Designing a minibinder for the strand edge of a dehydratase

A cysteine sits on an exposed strand of beta-hydroxyacyl-ACP dehydratase from Bacteroidales, offering its backbone for hydrogen bonds and its side chain to a nonpolar patch beside a helix. This site is the target for a 65-residue minibinder. Every structure and binding effect described here is computed, and nothing has been measured.

Target sequence: MLLKDKFFQVLHEEKVSSNEAVYLCELKADCDVYAGHFPGKPVSPGVCNIEMIRECAEMLVGQDLLIDTIKQCRLTAVASPAVCPKVDVRVMVARVEGTDSYNIIASIADASTSYMEMKATLKVKE

Starting binder: DRIRRAFERLARYLSKTRDAEVYRYKAAFREDEDGPYVEATFYLRNKKGRTRRIRARFDEAFFLQ

The cysteine is the target's C73. The binder's third strand runs alongside it, with R55, R57 and D59 pairing backbone to backbone with target I70 and C73. Binder F58 rests against those same residues, while F62, on the second helix, covers target G46, I50, C73, L75 and M116. The binder's first helix lies across target V47, I50, E51 and I67. Each trial makes one or more replacements in the reference, meaning the best design so far.

A40V is worth a look, because it leaves predicted binding about where it was. Position 40 is on the binder's second strand, and neither alanine nor valine makes lasting contact with the target. Binder R18 loses its salt bridge to target D68, apparently at little cost. The starting design remains the reference.

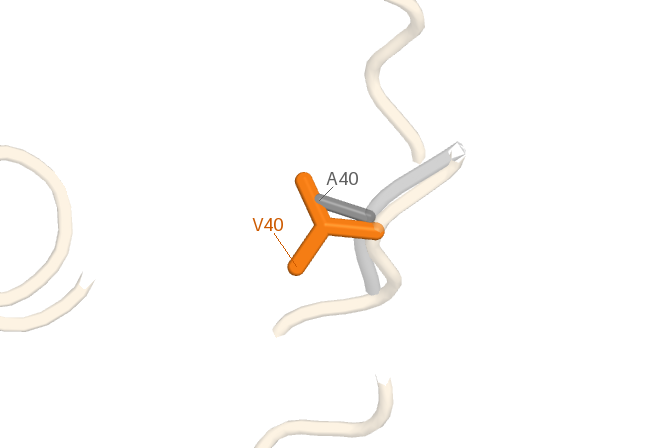
A40V, with no target residue near enough to draw; close-ups show the old side chain in gray, the new one in orange and target residues in blue. Each close-up shows one of several predicted models, with close polar atoms joined by dashes; the description keeps to bonds found in a majority of the models.

Assuming the binder acquires F58Y, D59E and Q65K, the complex is predicted to be far less stable. Before, F58 lay against target I70 and C73, D59 met the target from C73 to L75, and the terminal Q65 grazed target V78. The variant has no reliable pose, so its contacts cannot be read. A hydroxyl at 58 might be awkward on a nonpolar surface, but any of the three could be responsible, and none is kept.

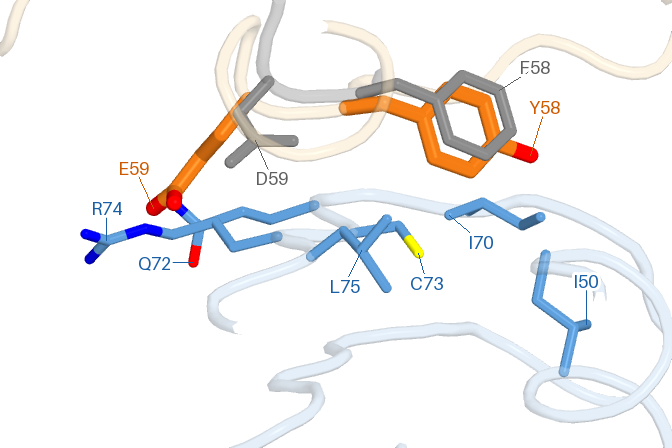
F58Y and D59E overlaid on the earlier pose, near target I50, I70 and Q72 to L75.

A note on T17F, I54Q and A56K: together they sharply weaken predicted affinity. Binder T17, on the first helix, only brushed target L2, E51 and L66. On the third strand, I54 skimmed target I67 and D68, and A56 sat against target I70. Again no trustworthy pose emerges. A long, charged lysine may not fit where alanine did, though this trial cannot separate the causes. The reference stays.

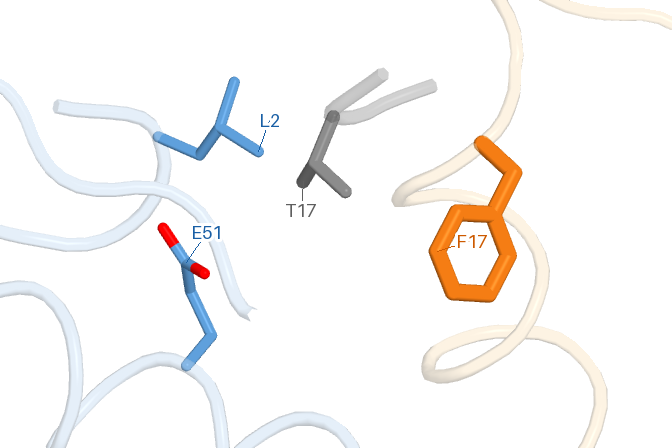
T17F overlaid on the earlier pose, near target L2 and E51.

Provided T17Q is present, the binder's hold is expected to tighten. Where threonine hardly reached the target, glutamine lies against target L66 and I67 and hydrogen bonds to the I67 backbone. Its extra length probably lets a polar tip reach a backbone group that threonine could not. T17Q enters the reference.

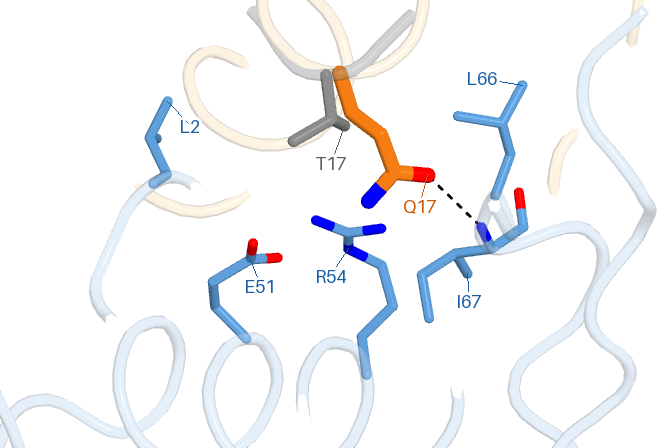
T17Q among target L2, E51, R54, L66 and I67.

Think of Y13L as a downgrade to predicted binding. From the binder's first helix, tyrosine spans target V47, I50, E51 and I67 and hydrogen bonds to E51. Leucine keeps contact with V47 and E51 but loses the rest, and binder Q65 also gives up a bond to the target's S44 backbone. This mixed surface seems to suit a large ring with a polar tip, so Y13 stays.

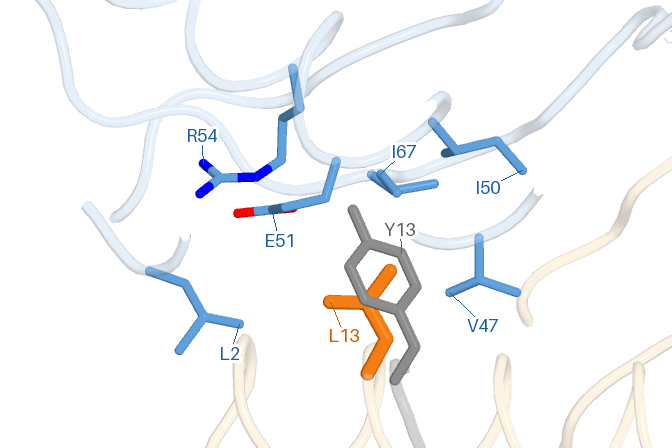
Y13L with target L2, V47, I50, E51, R54 and I67.

On the matter of K16V, modelled binding is essentially unaffected. The lysine, on the binder's first helix, leans on target L2, while the shorter valine has no persistent partner. That peripheral contact appears to contribute little, and the reference is unchanged.

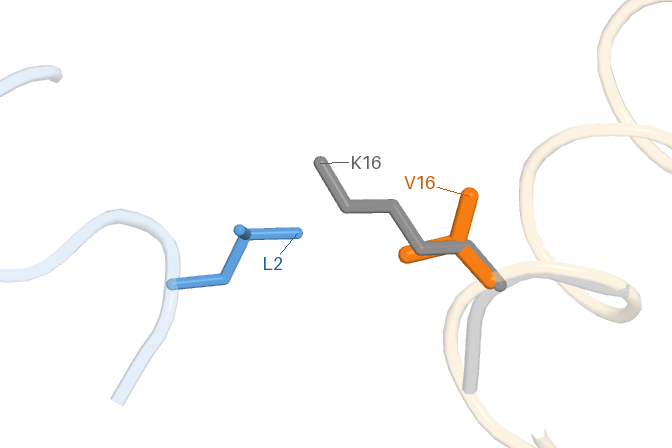
K16V beside target L2.

F58N deserves a look, because it greatly impairs predicted binding. Phenylalanine covers target I70 and C73 from the binder's pairing strand. With asparagine, the binder adopts a different pose, and residue 58 ends up against target H37 and P45. Since this replacement comes alone, it suggests that the ring helps seat the strand in a way a small polar amide cannot. F58 is retained.

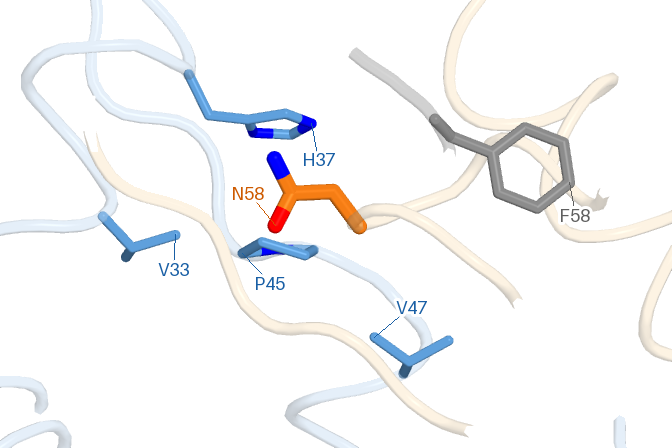
F58N with the old binder overlaid on the new pose, near target V33, H37, P45 and V47.

Assuming the binder takes on Q65R, the modelled complex will be less stable. In the reference, this last residue of the binder hydrogen bonds to the backbone of target S44 and G46 and touches L75. Arginine lies against target L75 and V78 but forms neither bond. The compact amide seems a better match for this stretch of backbone, and Q65 stays.

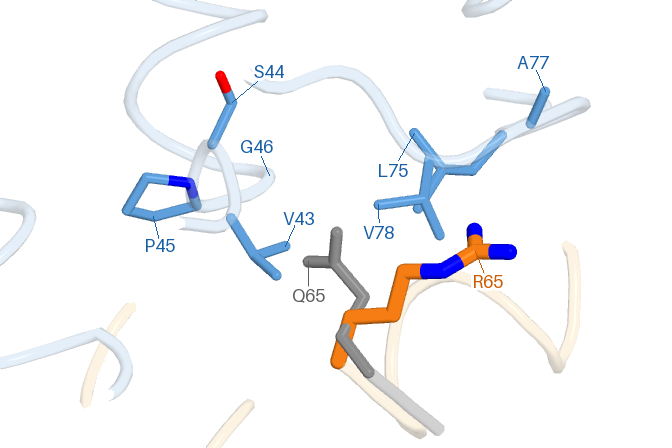
Q65R near target V43 to G46, L75, A77 and V78.

A note on R9K, I54V and F62A: the set lowers predicted affinity by a wide margin. Binder position 9 still just brushes target H37 and V47, and position 54 still skims target I67 and D68. At 62, however, a ring covering target G46, I50, C73 and M116 becomes a methyl group that scarcely reaches L75. Polar contacts from binder R18, D59 and Q65 also disappear. Uncovering the nonpolar patch is the likeliest cause, though F62A is not tested alone. The set is dropped.

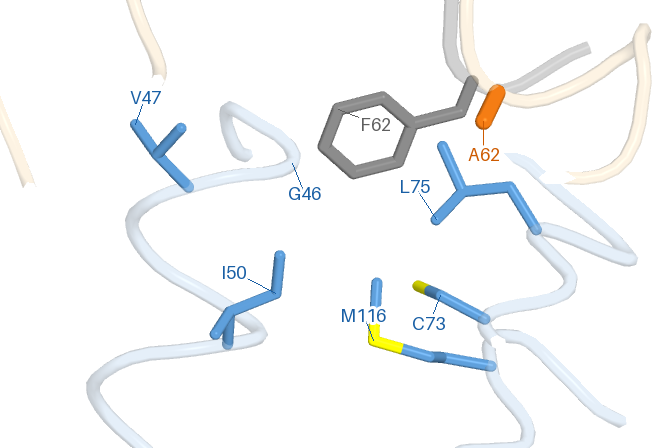
F62A facing target G46, V47, I50, C73, L75 and M116.

Provided Q17E is present, the binder's grip is expected to stay much the same. Glutamate preserves the contacts with target L66 and I67, including the bond to the I67 backbone, and adds contact with target R54. Binder Q65 also picks up target H37. Neither addition brings a clear gain, which suggests that reach and hydrogen bonding matter more than charge at 17. The reference keeps glutamine.

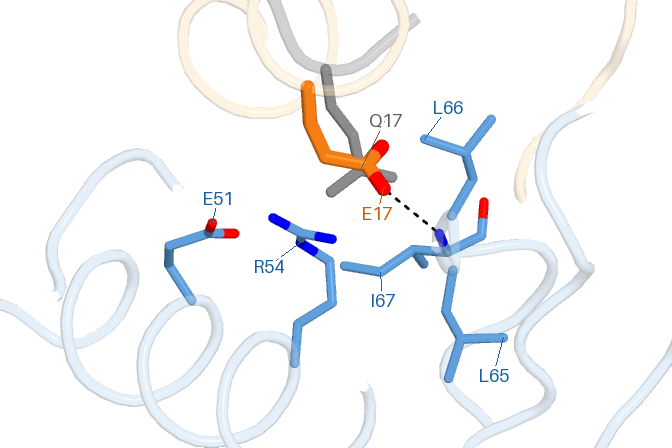
Q17E with target E51, R54, L65, L66 and I67.

Think of Y37Q as an upgrade to computed binding. Tyrosine, on the binder's second strand, had no stable contact with the target, whereas glutamine hydrogen bonds to target Q72. Binder R57 now rests against Q72 and bonds to it too, although binder Q65 loses its bond to the target's G46 backbone. A flexible amide may help organize a small polar network around Q72. Y37Q joins T17Q in the reference.

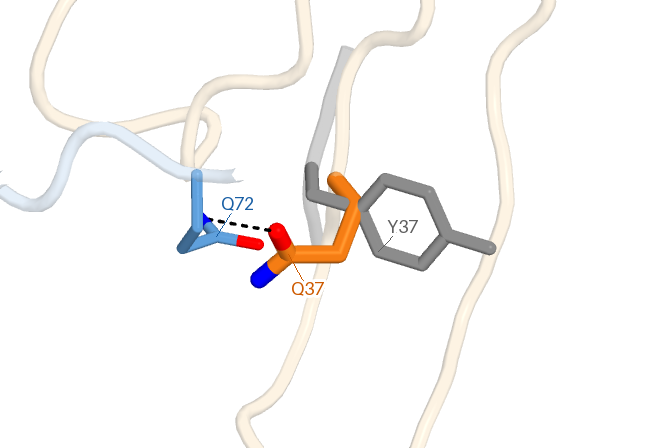
Y37Q beside target Q72.

On the matter of R18H, R55K and D59N, predicted binding improves. Binder H18 keeps the contact with target L66 and the bond to the I67 backbone, but not the salt bridge to D68. K55 pairs with target I70 through its backbone, just as arginine did. N59 still pairs with target C73 and lies against R74, and it restores a bond to the L75 backbone that D59 made at the start but lacks in the reference. That bond could help, but no single replacement can take the credit. All three are carried forward.

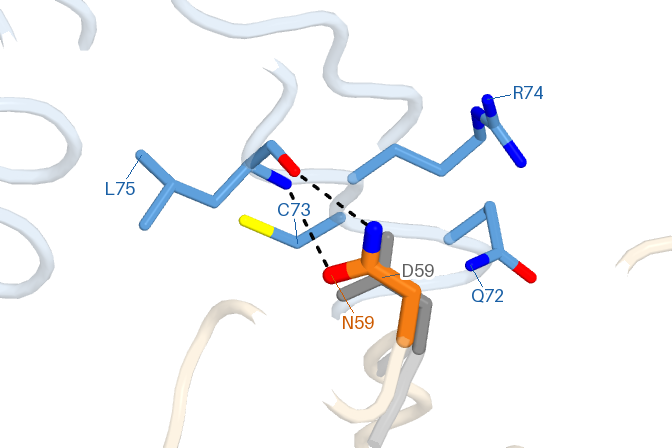
D59N alongside target Q72, C73, R74 and L75.

I54V merits a look, because it makes no real difference to predicted binding. Either side chain on the binder's third strand only grazes target I67 and D68, so losing a methyl group changes little. This makes I54V an unlikely cause of the earlier loss alongside R9K and F62A. The reference keeps I54.

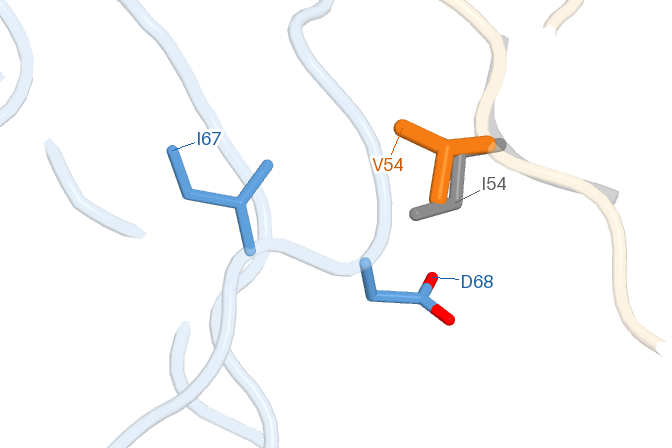
I54V near target I67 and D68.

Assuming the binder acquires Q17P, F58M and N59D, the complex is expected to be much less stable. Proline gives up glutamine's contacts with target L66 and I67, instead meeting target L2 and R54, with a backbone bond to target K125. M58 still touches target I70 and C73, and D59 keeps the contacts of N59 while adding a salt bridge to target R74. Meanwhile, binder Y13 leaves target I50 and I67 for L3 and C48, and loses its bond to E51. Proline may distort the first helix and displace Y13, but the other replacements could share the blame. None is kept.

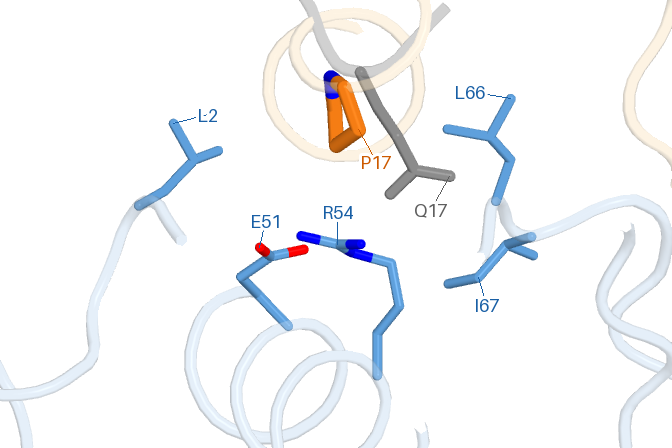
Q17P among target L2, E51, R54, L66 and I67.

A note on E8L, L10M and R53L: they leave predicted affinity about as it is. On the binder's first helix, position 8 stays clear of the target, while M10 keeps leucine's contact with target V47 and extends to I50. On the third strand, position 53 barely reaches target D68 in either form. Extra nonpolar surface at these margins seems to buy little, and the reference stands.

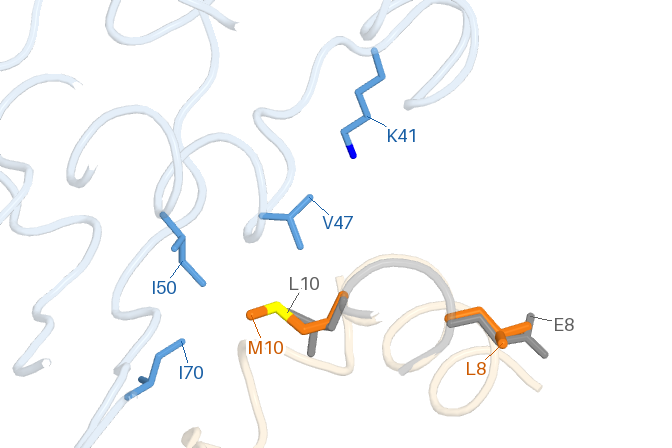
L10M and E8L with target K41, V47, I50 and I70.

Provided L10N, D34S and F62Y are present, the binder's modelled hold is roughly unchanged. N10 largely withdraws from target V47, and binder loop position 34 only brushes target R74 before and after. Y62 covers target G46, I50, C73 and M116 just as phenylalanine does, while binder R57 loses its bond to target Q72. The patch appears to accept either ring, although opposing effects could cancel here. The set is not adopted.

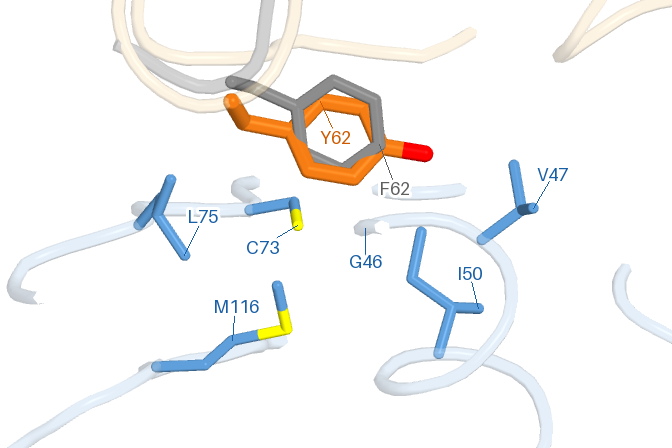
F62Y facing target G46, V47, I50, C73, L75 and M116.

Think of Y13H as a step down in predicted binding. Histidine keeps the hydrogen bond to target E51 and touches V47, but loses I50 and I67, even though binder L14 now reaches target I67. Both histidine and leucine give up that same nonpolar pair, so tyrosine's reach probably matters, and the E51 bond alone seems insufficient. Y13 stays.

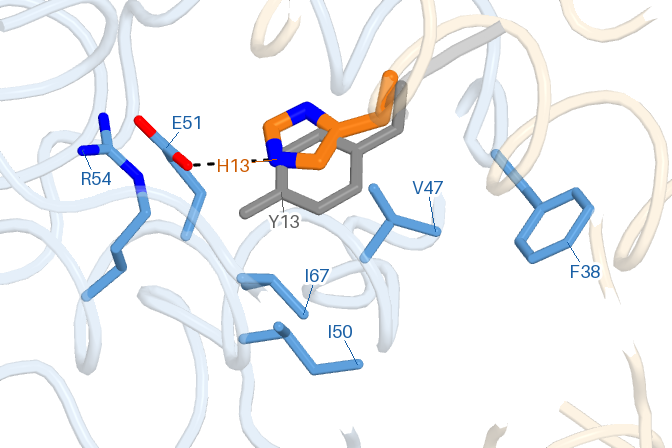
Y13H with target F38, V47, I50, E51, R54 and I67.

The best design overall carries T17Q, R18H, Y37Q, R55K and D59N. It is predicted to bind far better than the starting design, and its interface is modelled with confidence.

Final binder: DRIRRAFERLARYLSKQHDAEVYRYKAAFREDEDGPQVEATFYLRNKKGRTRRIKARFNEAFFLQ

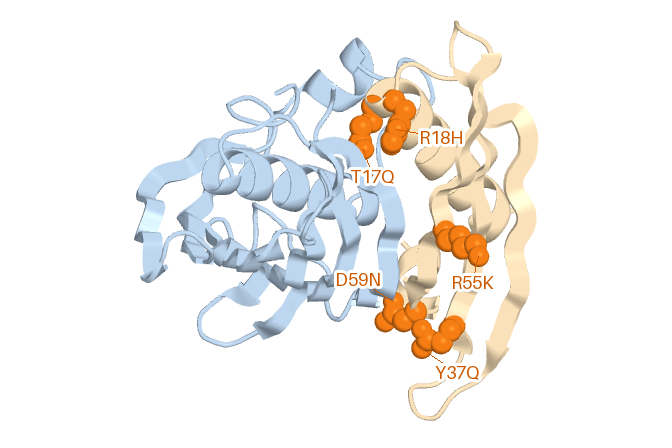
The final complex, with the target in pale blue, the binder in pale orange and side chains that differ from the start as orange spheres.

The predictions favor a binder whose strand, at positions 55 to 59, pairs with the target's backbone at I70 and C73, with N59 also bonding to target L75. They favor phenylalanine at binder 58 over target I70 and C73, an aromatic ring at 62 over target G46, I50, C73 and M116, and tyrosine at 13, spanning target I50 and I67 while bonding to E51. Around that core, they favor polar side chains of the right reach: glutamine or glutamate at 17 for the target's I67 backbone, glutamine at 37 for target Q72, and glutamine over arginine at 65.

The models argue against a small polar residue at 58 and against shrinking 13. Alanine at 62, lysine at 56 and proline at 17 also look risky, though each appears only alongside other replacements. Binder positions 16, 40 and 54 tolerate valine, and extra nonpolar contact or salt bridges at the rim show no clear predicted benefit.